Biochemist: The target is a DUF952 domain-containing protein from Streptomyces, possibly just one domain of it: MLFHVVPLDDWLHAPDRPYAPRALAEEGFIPCTADEELALAVADAHFRDAVGPVMALMIDERRLDARVCWEPAPRIHGRVNRSAVAGMLEVRRDADGRAVEFALWS

The starting binder is a nanobody, numbered sequentially: QVQLQESGGGLVQAGGSLRLSCAASGNTISKYAVGWYRQAPGKEREFVAGIFQEFTFYADSVKGRFTISRDNAKNTVYLQMNSLKPEDTAVYYCAAYDFSSVQWYWGQGTQVTVSS

In silico complex, binder last:
């Protein structure tokens, strides 16, 4: 399972097309993590000032069309087919914007 | 599952206003991230505006002119479109995103035509 941190705003932009974040255009790959704890650390380090909800996409590598390279963290070298997204976690942030845990949807 | 029905489209002169409605049935609209999207002939569908909880999001092309809102009592999301331009002409779709199932639910669309 791969994890990718994304603001909800970015997720909303093209729901009927393969997912292509800004990082793909700018860096040539989509940065991911191997587990939830690392994804939470990424959210805390890089998304504290995000306006609105921040999410972690759960990407099933077995359903992913694009190639994954480990350098040493996993990187997706292409767009994410929507069928590869197995789930989504909300990043709970405290009053200071710190990422403290993942929330289950209800 | 949720079913969405758009309404409020029509013909309007440039500079005019329209209010689109997205009425939800089968579930509570506030559980979803809800977006408005539009597709002009020969173009890809593009994001217009979205709402989830207290947060709203807008495409740069509509900021300051369009306002998204939600009325939970009516189970309905609205798009108030002001200062309309001919380039706003499109079919407008409402969509709801379910975070738990990773599923999108779409309305059938409503035509907005802005004449010069």
């Amino acid at each position: 399972m791969l994890f990718h941190v994304v603001p909800l705003d970015d997720w909303l932009h093209a729901p009927d097309r393969p997912y292509a974040p800004r990082a793909l255009a700018e860096e040539g790959f989509i940065p991911c993590t191997a587990d939830e704890e690392l994804a939470l650390a990424v959210a805390d380090a890089h998304f504290r000032d995000a306006v609105g909800p921040v999410m972690a996409l759960m990407i099933d590598e077995r359903r992913l069309d694009a190639r994954v390279c480990w350098e040493p963290a996993p990187r997706i070298h292409g767009r994410v087919n929507r069928s590869a997204v197995a789930g989504m976690l909300e990043v709970r942030r405290d009053a200071d914007g710190r990422a403290v845990e993942f929330a289950l949807w209800s | 599952q949720v079913q969405l029905q758009e309404s409020g489209g029509g013909l309007v002169q440039a500079g005019g206003s329209l209010r689109l409605s997205c009425a939800a049935s089968g579930n509570t609209i506030s559980k979803y991230a809800v977006g408005w999207y539009r597709q002009a002939p020969g173009k890809e569908r593009e994001f217009v505006a979205g709402i989830f909880q207290e947060f709203t999001f807008y495409a740069d092309s509509v900021k300051g002119r369009f306002t998204i809102s939600r009325d939970n009592a009516k189970n309905t999301v609205y798009l108030q479109m002001n200062s309309l331009k001919p380039e706003d002409t499109a079919v407008y779709y409402c969509a709801a995103y379910d975070f738990s199932s990773v599923q999108w639910y779409w309305g059938q669309g409503t035509q907005v035509t802005v004449s010069s």

Where does it sit?

Structural biologist: Against the target's helix carrying L8, W11 and L12, loops around P15, P53 and W105, and a strand including M88. These structures and binding effects, however plausible, are predictions, not measurements.

Biochemist: I'll name binder mutations, then the target residues they concern. In F57Y/Y97P/F99Y, the original F57 touches L8, D9 and L12; Y97 hydrogen-bonds to W11 and touches M88; F99 contacts L8, M55 and W105. Does this variant show enhanced predicted affinity?

Structural biologist: No, diminished, so the start remains our reference, the design each variant builds on. Y57 hydrogen-bonds to the target's V51 backbone, but proline loses the W11 bond, a possible cause.

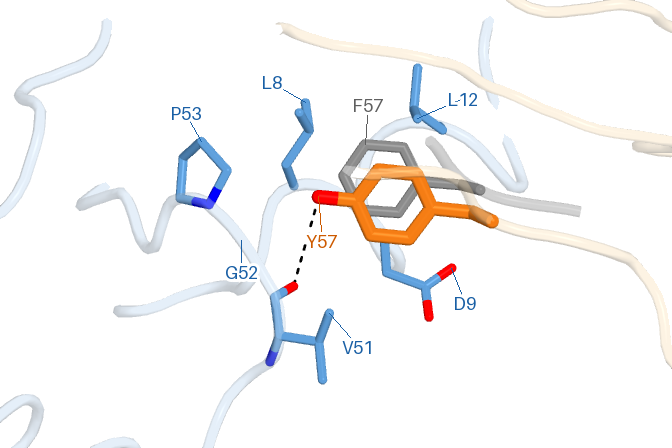
F57Y, old side chain gray and new orange, with target L8, D9, L12 and V51 in blue. Dashes in these pictures mark polar contacts in a single prediction; only those that persist from model to model count as bonds in the text.

Biochemist: A33 grazes target L8 and L12, while F55 rests on G52 and P53. Does A33S/F55I reduce predicted affinity?

Structural biologist: Yes, greatly. I55 keeps only P53, and binder F47 loses target L12. A flat ring may cover that glycine-proline loop better, though serine could also contribute.

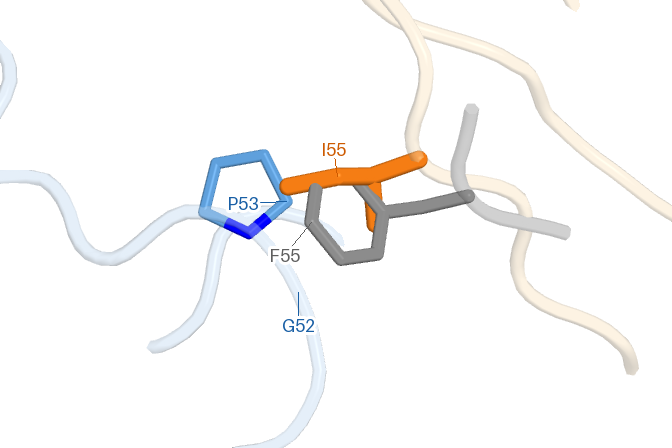
F55I beside target G52 and P53.

Biochemist: Y97 bonds to target W11, and S100 brushes W105. Is modelled binding enhanced by Y97H/S100N?

Structural biologist: Yes, and this becomes the reference. H97 retains the W11 bond, while N100 lies against target W105 and hydrogen-bonds to its backbone. The amide's longer reach plausibly helps, but the mutations aren't separated.

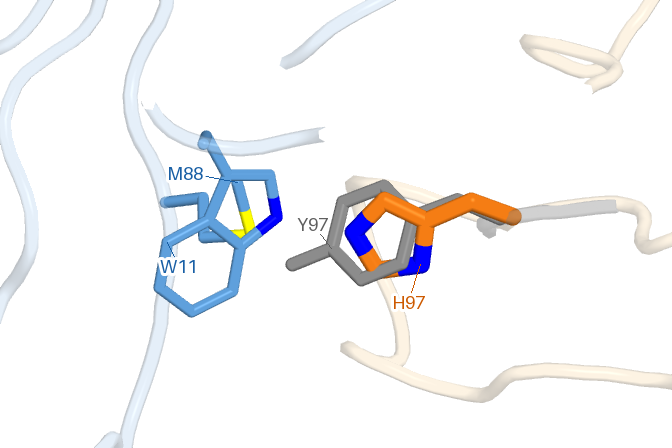
Y97H beside target W11 and M88.

Biochemist: H97V/N100M replaces those partners of target W11 and W105. Is predicted affinity enhanced over the reference?

Structural biologist: No, diminished. Neither nonpolar side chain can hydrogen-bond, which probably outweighs a new backbone bond between binder F99 and target M88.

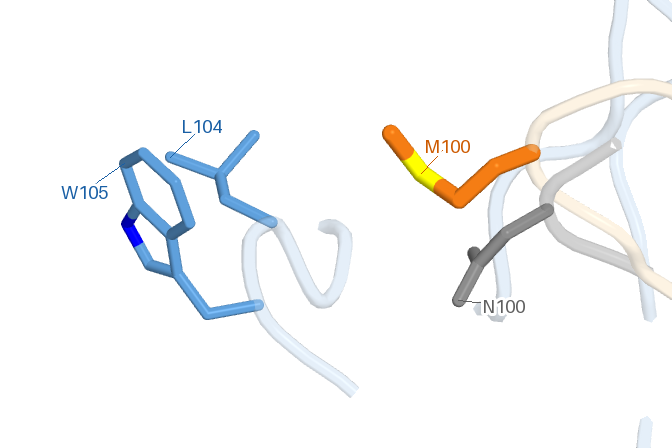
N100M beside target L104 and W105.

Biochemist: Q53 has no lasting contact, and V102 touches target V85, G87 and M88. Does Q53R/V102L reduce computed affinity?

Structural biologist: No, it raises it, and both carry forward. R53 forms a salt bridge with target E90 and hydrogen-bonds to the S106 backbone. L102 keeps the same partners, so the long, positive arginine seems the likelier contributor.

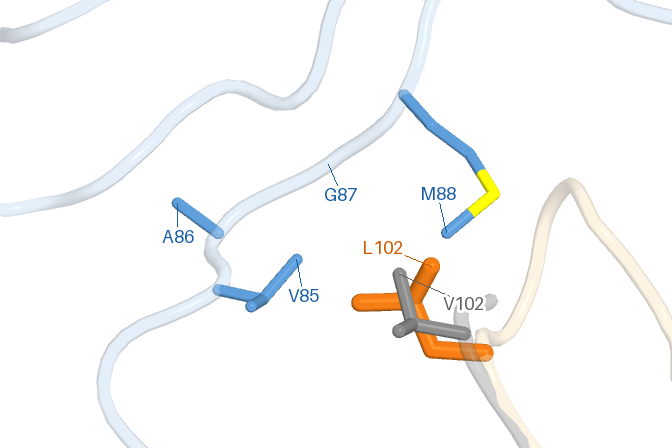
V102L beside target V85, G87 and M88.

Biochemist: A33 grazes target L12, F99 touches L8, M88 and W105, and L102 covers V85, G87 and M88. Is predicted binding enhanced by A33W/F99W/L102M?

Structural biologist: No, sharply diminished. Both tryptophans reach L12, but M102 keeps only V85, and binder F47 and F57 lose helix contacts. Two bulky rings may crowd their neighbours.

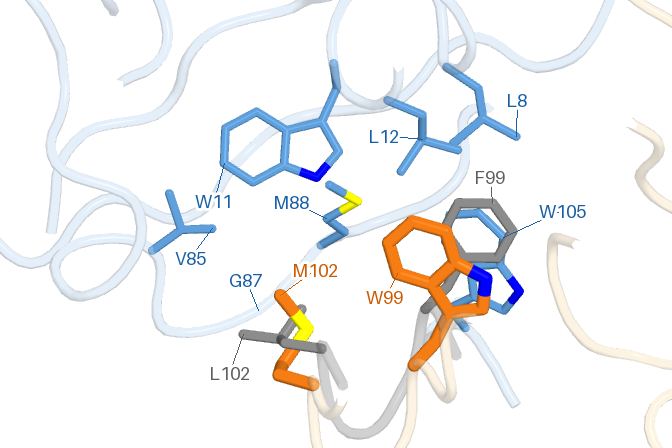
F99W/L102M among target L8, L12, V85, M88 and W105.

Biochemist: F57 lies on target L8, D9 and L12, and L102 on V85, G87 and M88. Does F57Y/L102V show enhanced modelled affinity?

Structural biologist: No, comparable, so the reference stays. Both positions keep their partners, suggesting that the added hydroxyl and shorter side chain are tolerated.

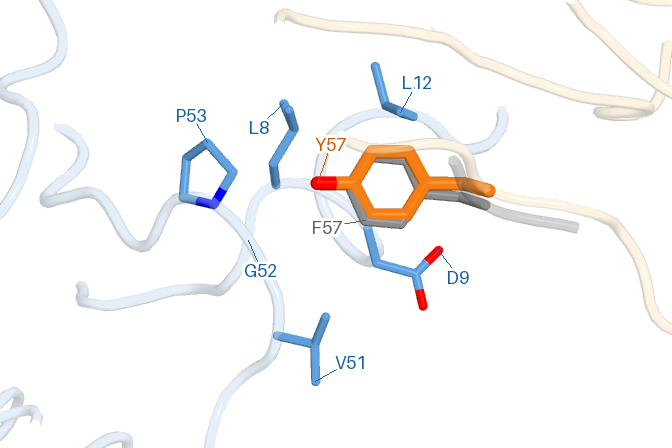
F57Y beside target L8, D9 and L12.

Biochemist: L102V/Q103K repeats that shortening beside target M88 and changes Q103, which has no stable partner. Does it reduce predicted affinity?

Structural biologist: No, it leaves it about as is, and neither is kept. V102 holds the same contacts, and K103's charge apparently finds nothing to pair with.

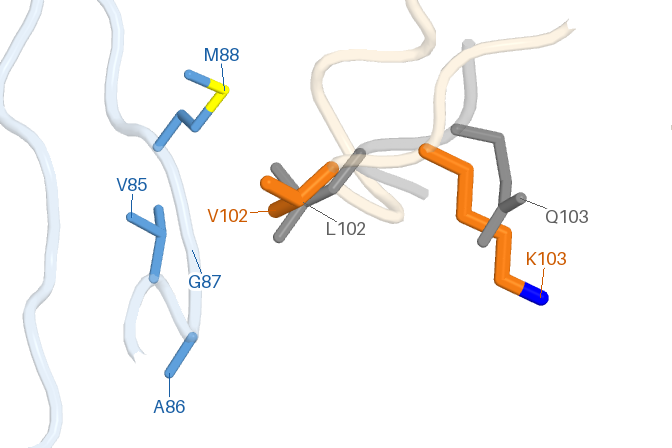
L102V/Q103K near target V85, G87 and M88.

Biochemist: F55 covers target G52 and P53, F99 touches L8, M88 and W105, and N100 bonds to W105. Is computed binding enhanced by F55V/F99W/N100R?

Structural biologist: No, diminished. V55 loses P53, W99 trades L8 and W105 for target M55 and E90, and R100 bonds to S106 instead. Releasing W105 may be costly.

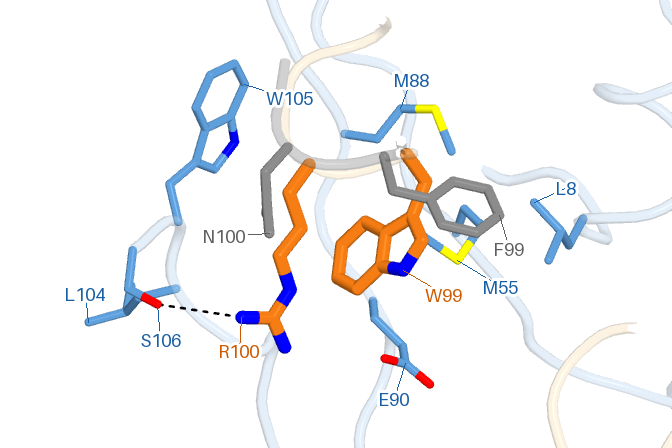
F99W/N100R among target L8, M88, E90, W105 and S106.

Biochemist: A33Y/F57Y/L102V combines the earlier pair, facing the target's helix and strand, with a change at A33, which grazes L12. Does it show enhanced predicted affinity?

Structural biologist: Yes, giving a new reference. Y33 settles against target L12, although binder F47 loses that contact. Since F57Y/L102V alone is neutral, the gain points to tyrosine 33, probably filling space that alanine leaves empty.

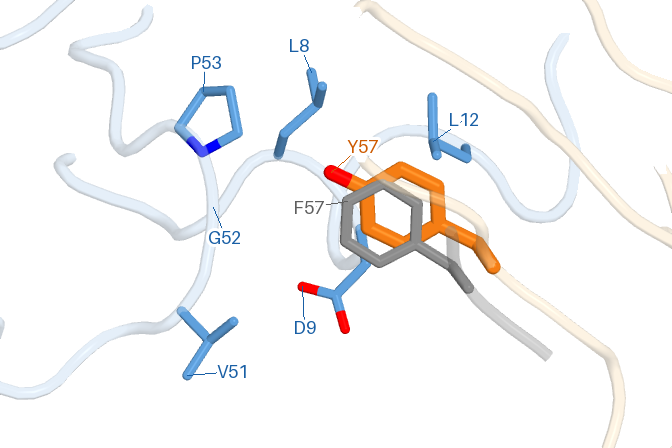
F57Y with target L8, D9 and L12.

Biochemist: Y33 now touches target L12, and F99 contacts L8, M88 and W105. Does Y33F/F99Q reduce modelled affinity?

Structural biologist: Yes, greatly. F33 retains L12, but Q99 keeps only M88. A polar amide probably suits this hydrophobic patch poorly.

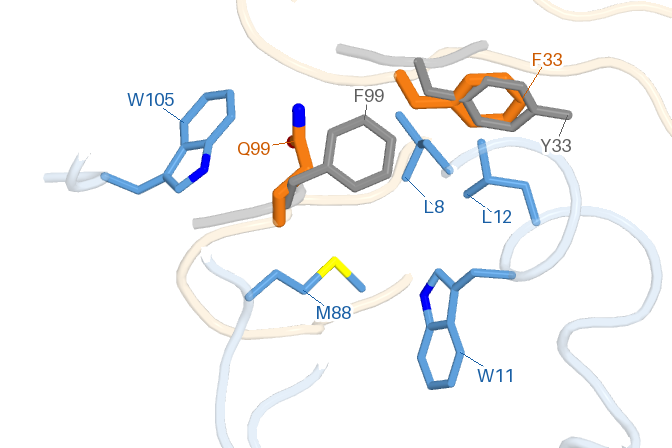
Y33F/F99Q among target L8, L12, M88 and W105.

Biochemist: Y33A/N100S restores two starting residues, replacing partners of target L12 and W105. Is predicted binding enhanced?

Structural biologist: No, diminished. Both only skim those partners, and the bonds to the target's W105 and S106 backbones disappear. The smaller side chains seem too short.

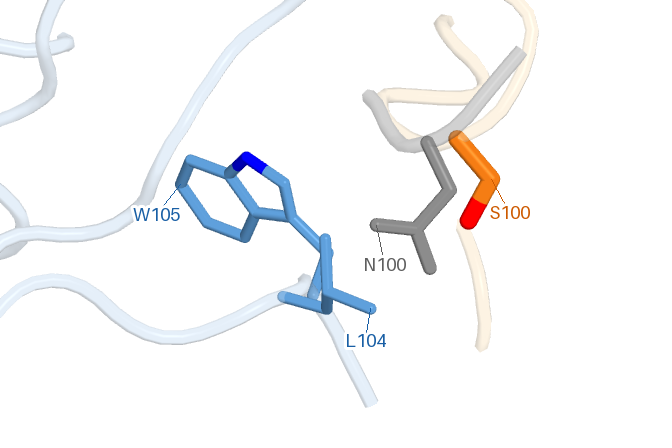
N100S beside target L104 and W105.

Biochemist: F55 covers target G52 and P53, Y57 lies along the helix, and N100 bonds to W105. Does F55Y/Y57P/N100D show enhanced computed affinity?

Structural biologist: No, much diminished. Y55 gains a hydrogen bond to target D9, but P57 nearly leaves the helix and D100 loses the W105 bond. Proline may also distort CDR2, since binder F52 loses target L8 and P53.

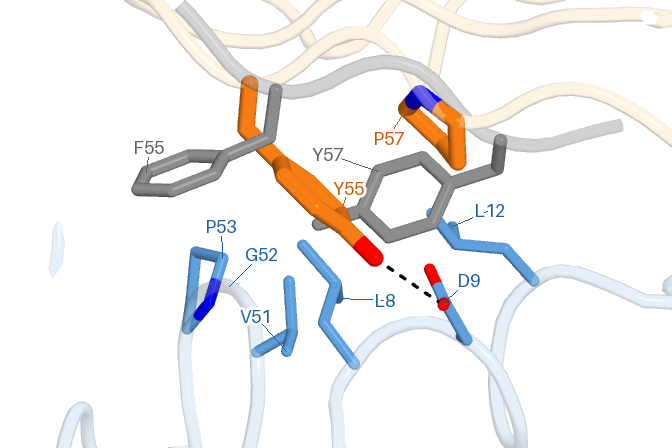
F55Y/Y57P among target D9, L12, G52 and P53.

Biochemist: F52 touches target L8, P53 and W105, and V102 touches G87 and M88. Does F52K/V102P reduce predicted affinity?

Structural biologist: Yes, severely. K52 keeps only W105, P102 moves to target V85, and the nanobody shifts position. Charge in a hydrophobic cluster and a constrained CDR3 backbone could both contribute.

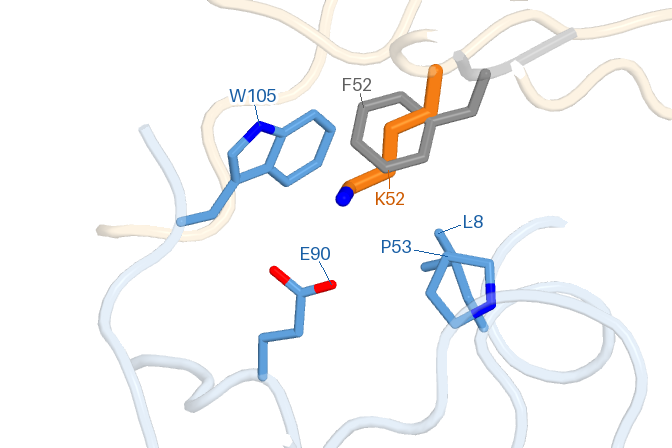
F52K among target L8, P53, E90 and W105.

Biochemist: Y33 contacts target L12, N100 bonds to W105, and binder W104 rests on target P15. Is modelled binding enhanced by Y33I/N100V/W104I?

Structural biologist: No, greatly diminished. I33 touches L8 and L12, but V100 meets W105 without bonding, I104 hardly reaches P15, and binder H97 loses its W11 bond. Hydrophobic contact apparently cannot offset those losses.

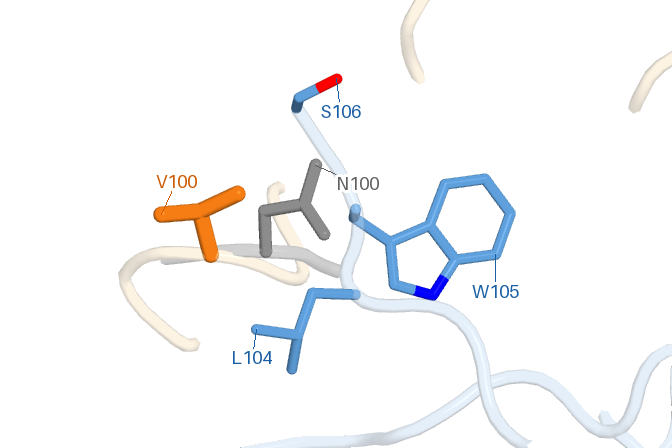
N100V beside target L104, W105 and S106.

Biochemist: Y33A/F99L replaces the rings against target L12 and against L8, M88 and W105. Does it reduce predicted affinity?

Structural biologist: Yes, it reduces it. Both positions keep their partners, so the contacts explain little, although binder R53 loses its bond to target S106. Smaller side chains may fit less snugly.

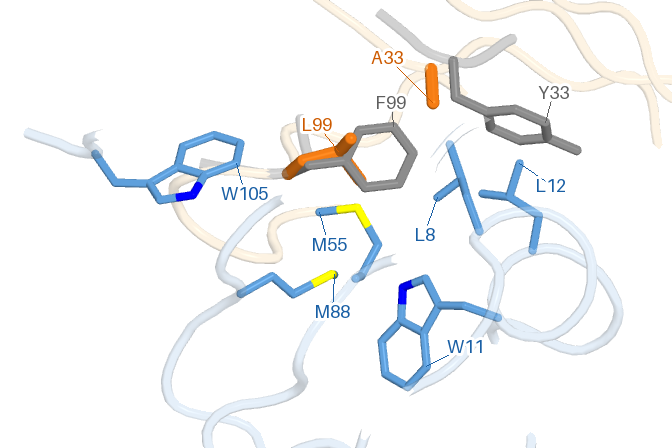
Y33A/F99L among target L8, L12, M88 and W105.

Biochemist: Y33M/F99Y changes those same rings, with the same partners. Is computed binding enhanced?

Structural biologist: No, strongly diminished. M33 retains L12, but Y99 trades target L8 for M55, and binder F52 loses target W105. The hydroxyl may disturb this cluster, though methionine's share is unresolved.

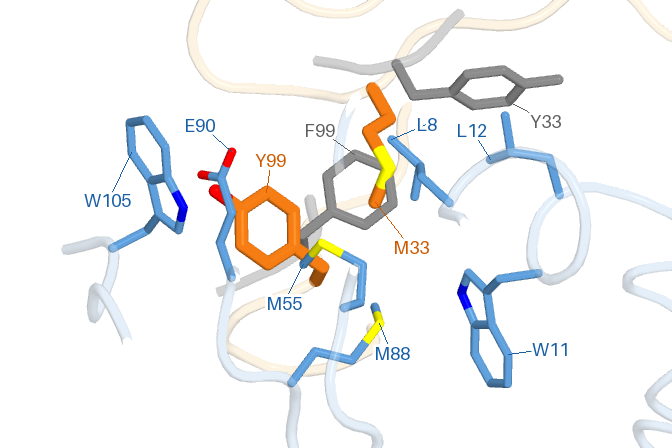
Y33M/F99Y among target L8, L12, M55 and W105.

Biochemist: Which design comes out best?

Structural biologist: The one carrying A33Y/Q53R/F57Y/Y97H/S100N, predicted to bind far better than the start, with a confidently modelled interface: QVQLQESGGGLVQAGGSLRLSCAASGNTISKYYVGWYRQAPGKEREFVAGIFREFTYYADSVKGRFTISRDNAKNTVYLQMNSLKPEDTAVYYCAAHDFNSVQWYWGQGTQVTVSS

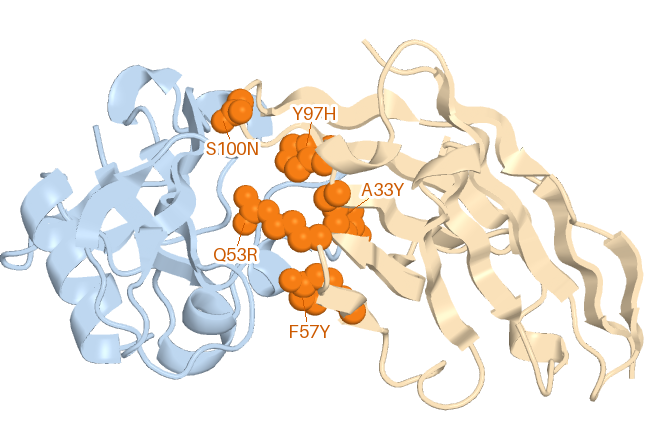
The final complex, target pale blue and binder pale orange, with side chains that differ from the start as orange spheres.

Biochemist: So what does this target want from a binder?

Structural biologist: The predictions favor aromatic packing supported by polar anchors. Binder F52 and F99 share target L8 and W105, Y33 covers L12, and F55 covers G52 and P53. Binder position 57 accepts phenylalanine or tyrosine, and 102 valine or leucine. For anchors, binder H97 bonds to target W11, N100 to the W105 backbone, and R53 to E90 and S106. Framework Y37 and E44 hold the target's L12 backbone and R17, though no variant tests them.

Because mutations come in groups, the cautions are inferences. The predictions favor keeping phenylalanine at binder position 99, where every replacement belongs to a poorer variant, and asparagine at 100. They argue against losing the rings at 52, 55 and 104, pairing tryptophans at 33 and 99, or putting proline at 57, 97 or 102.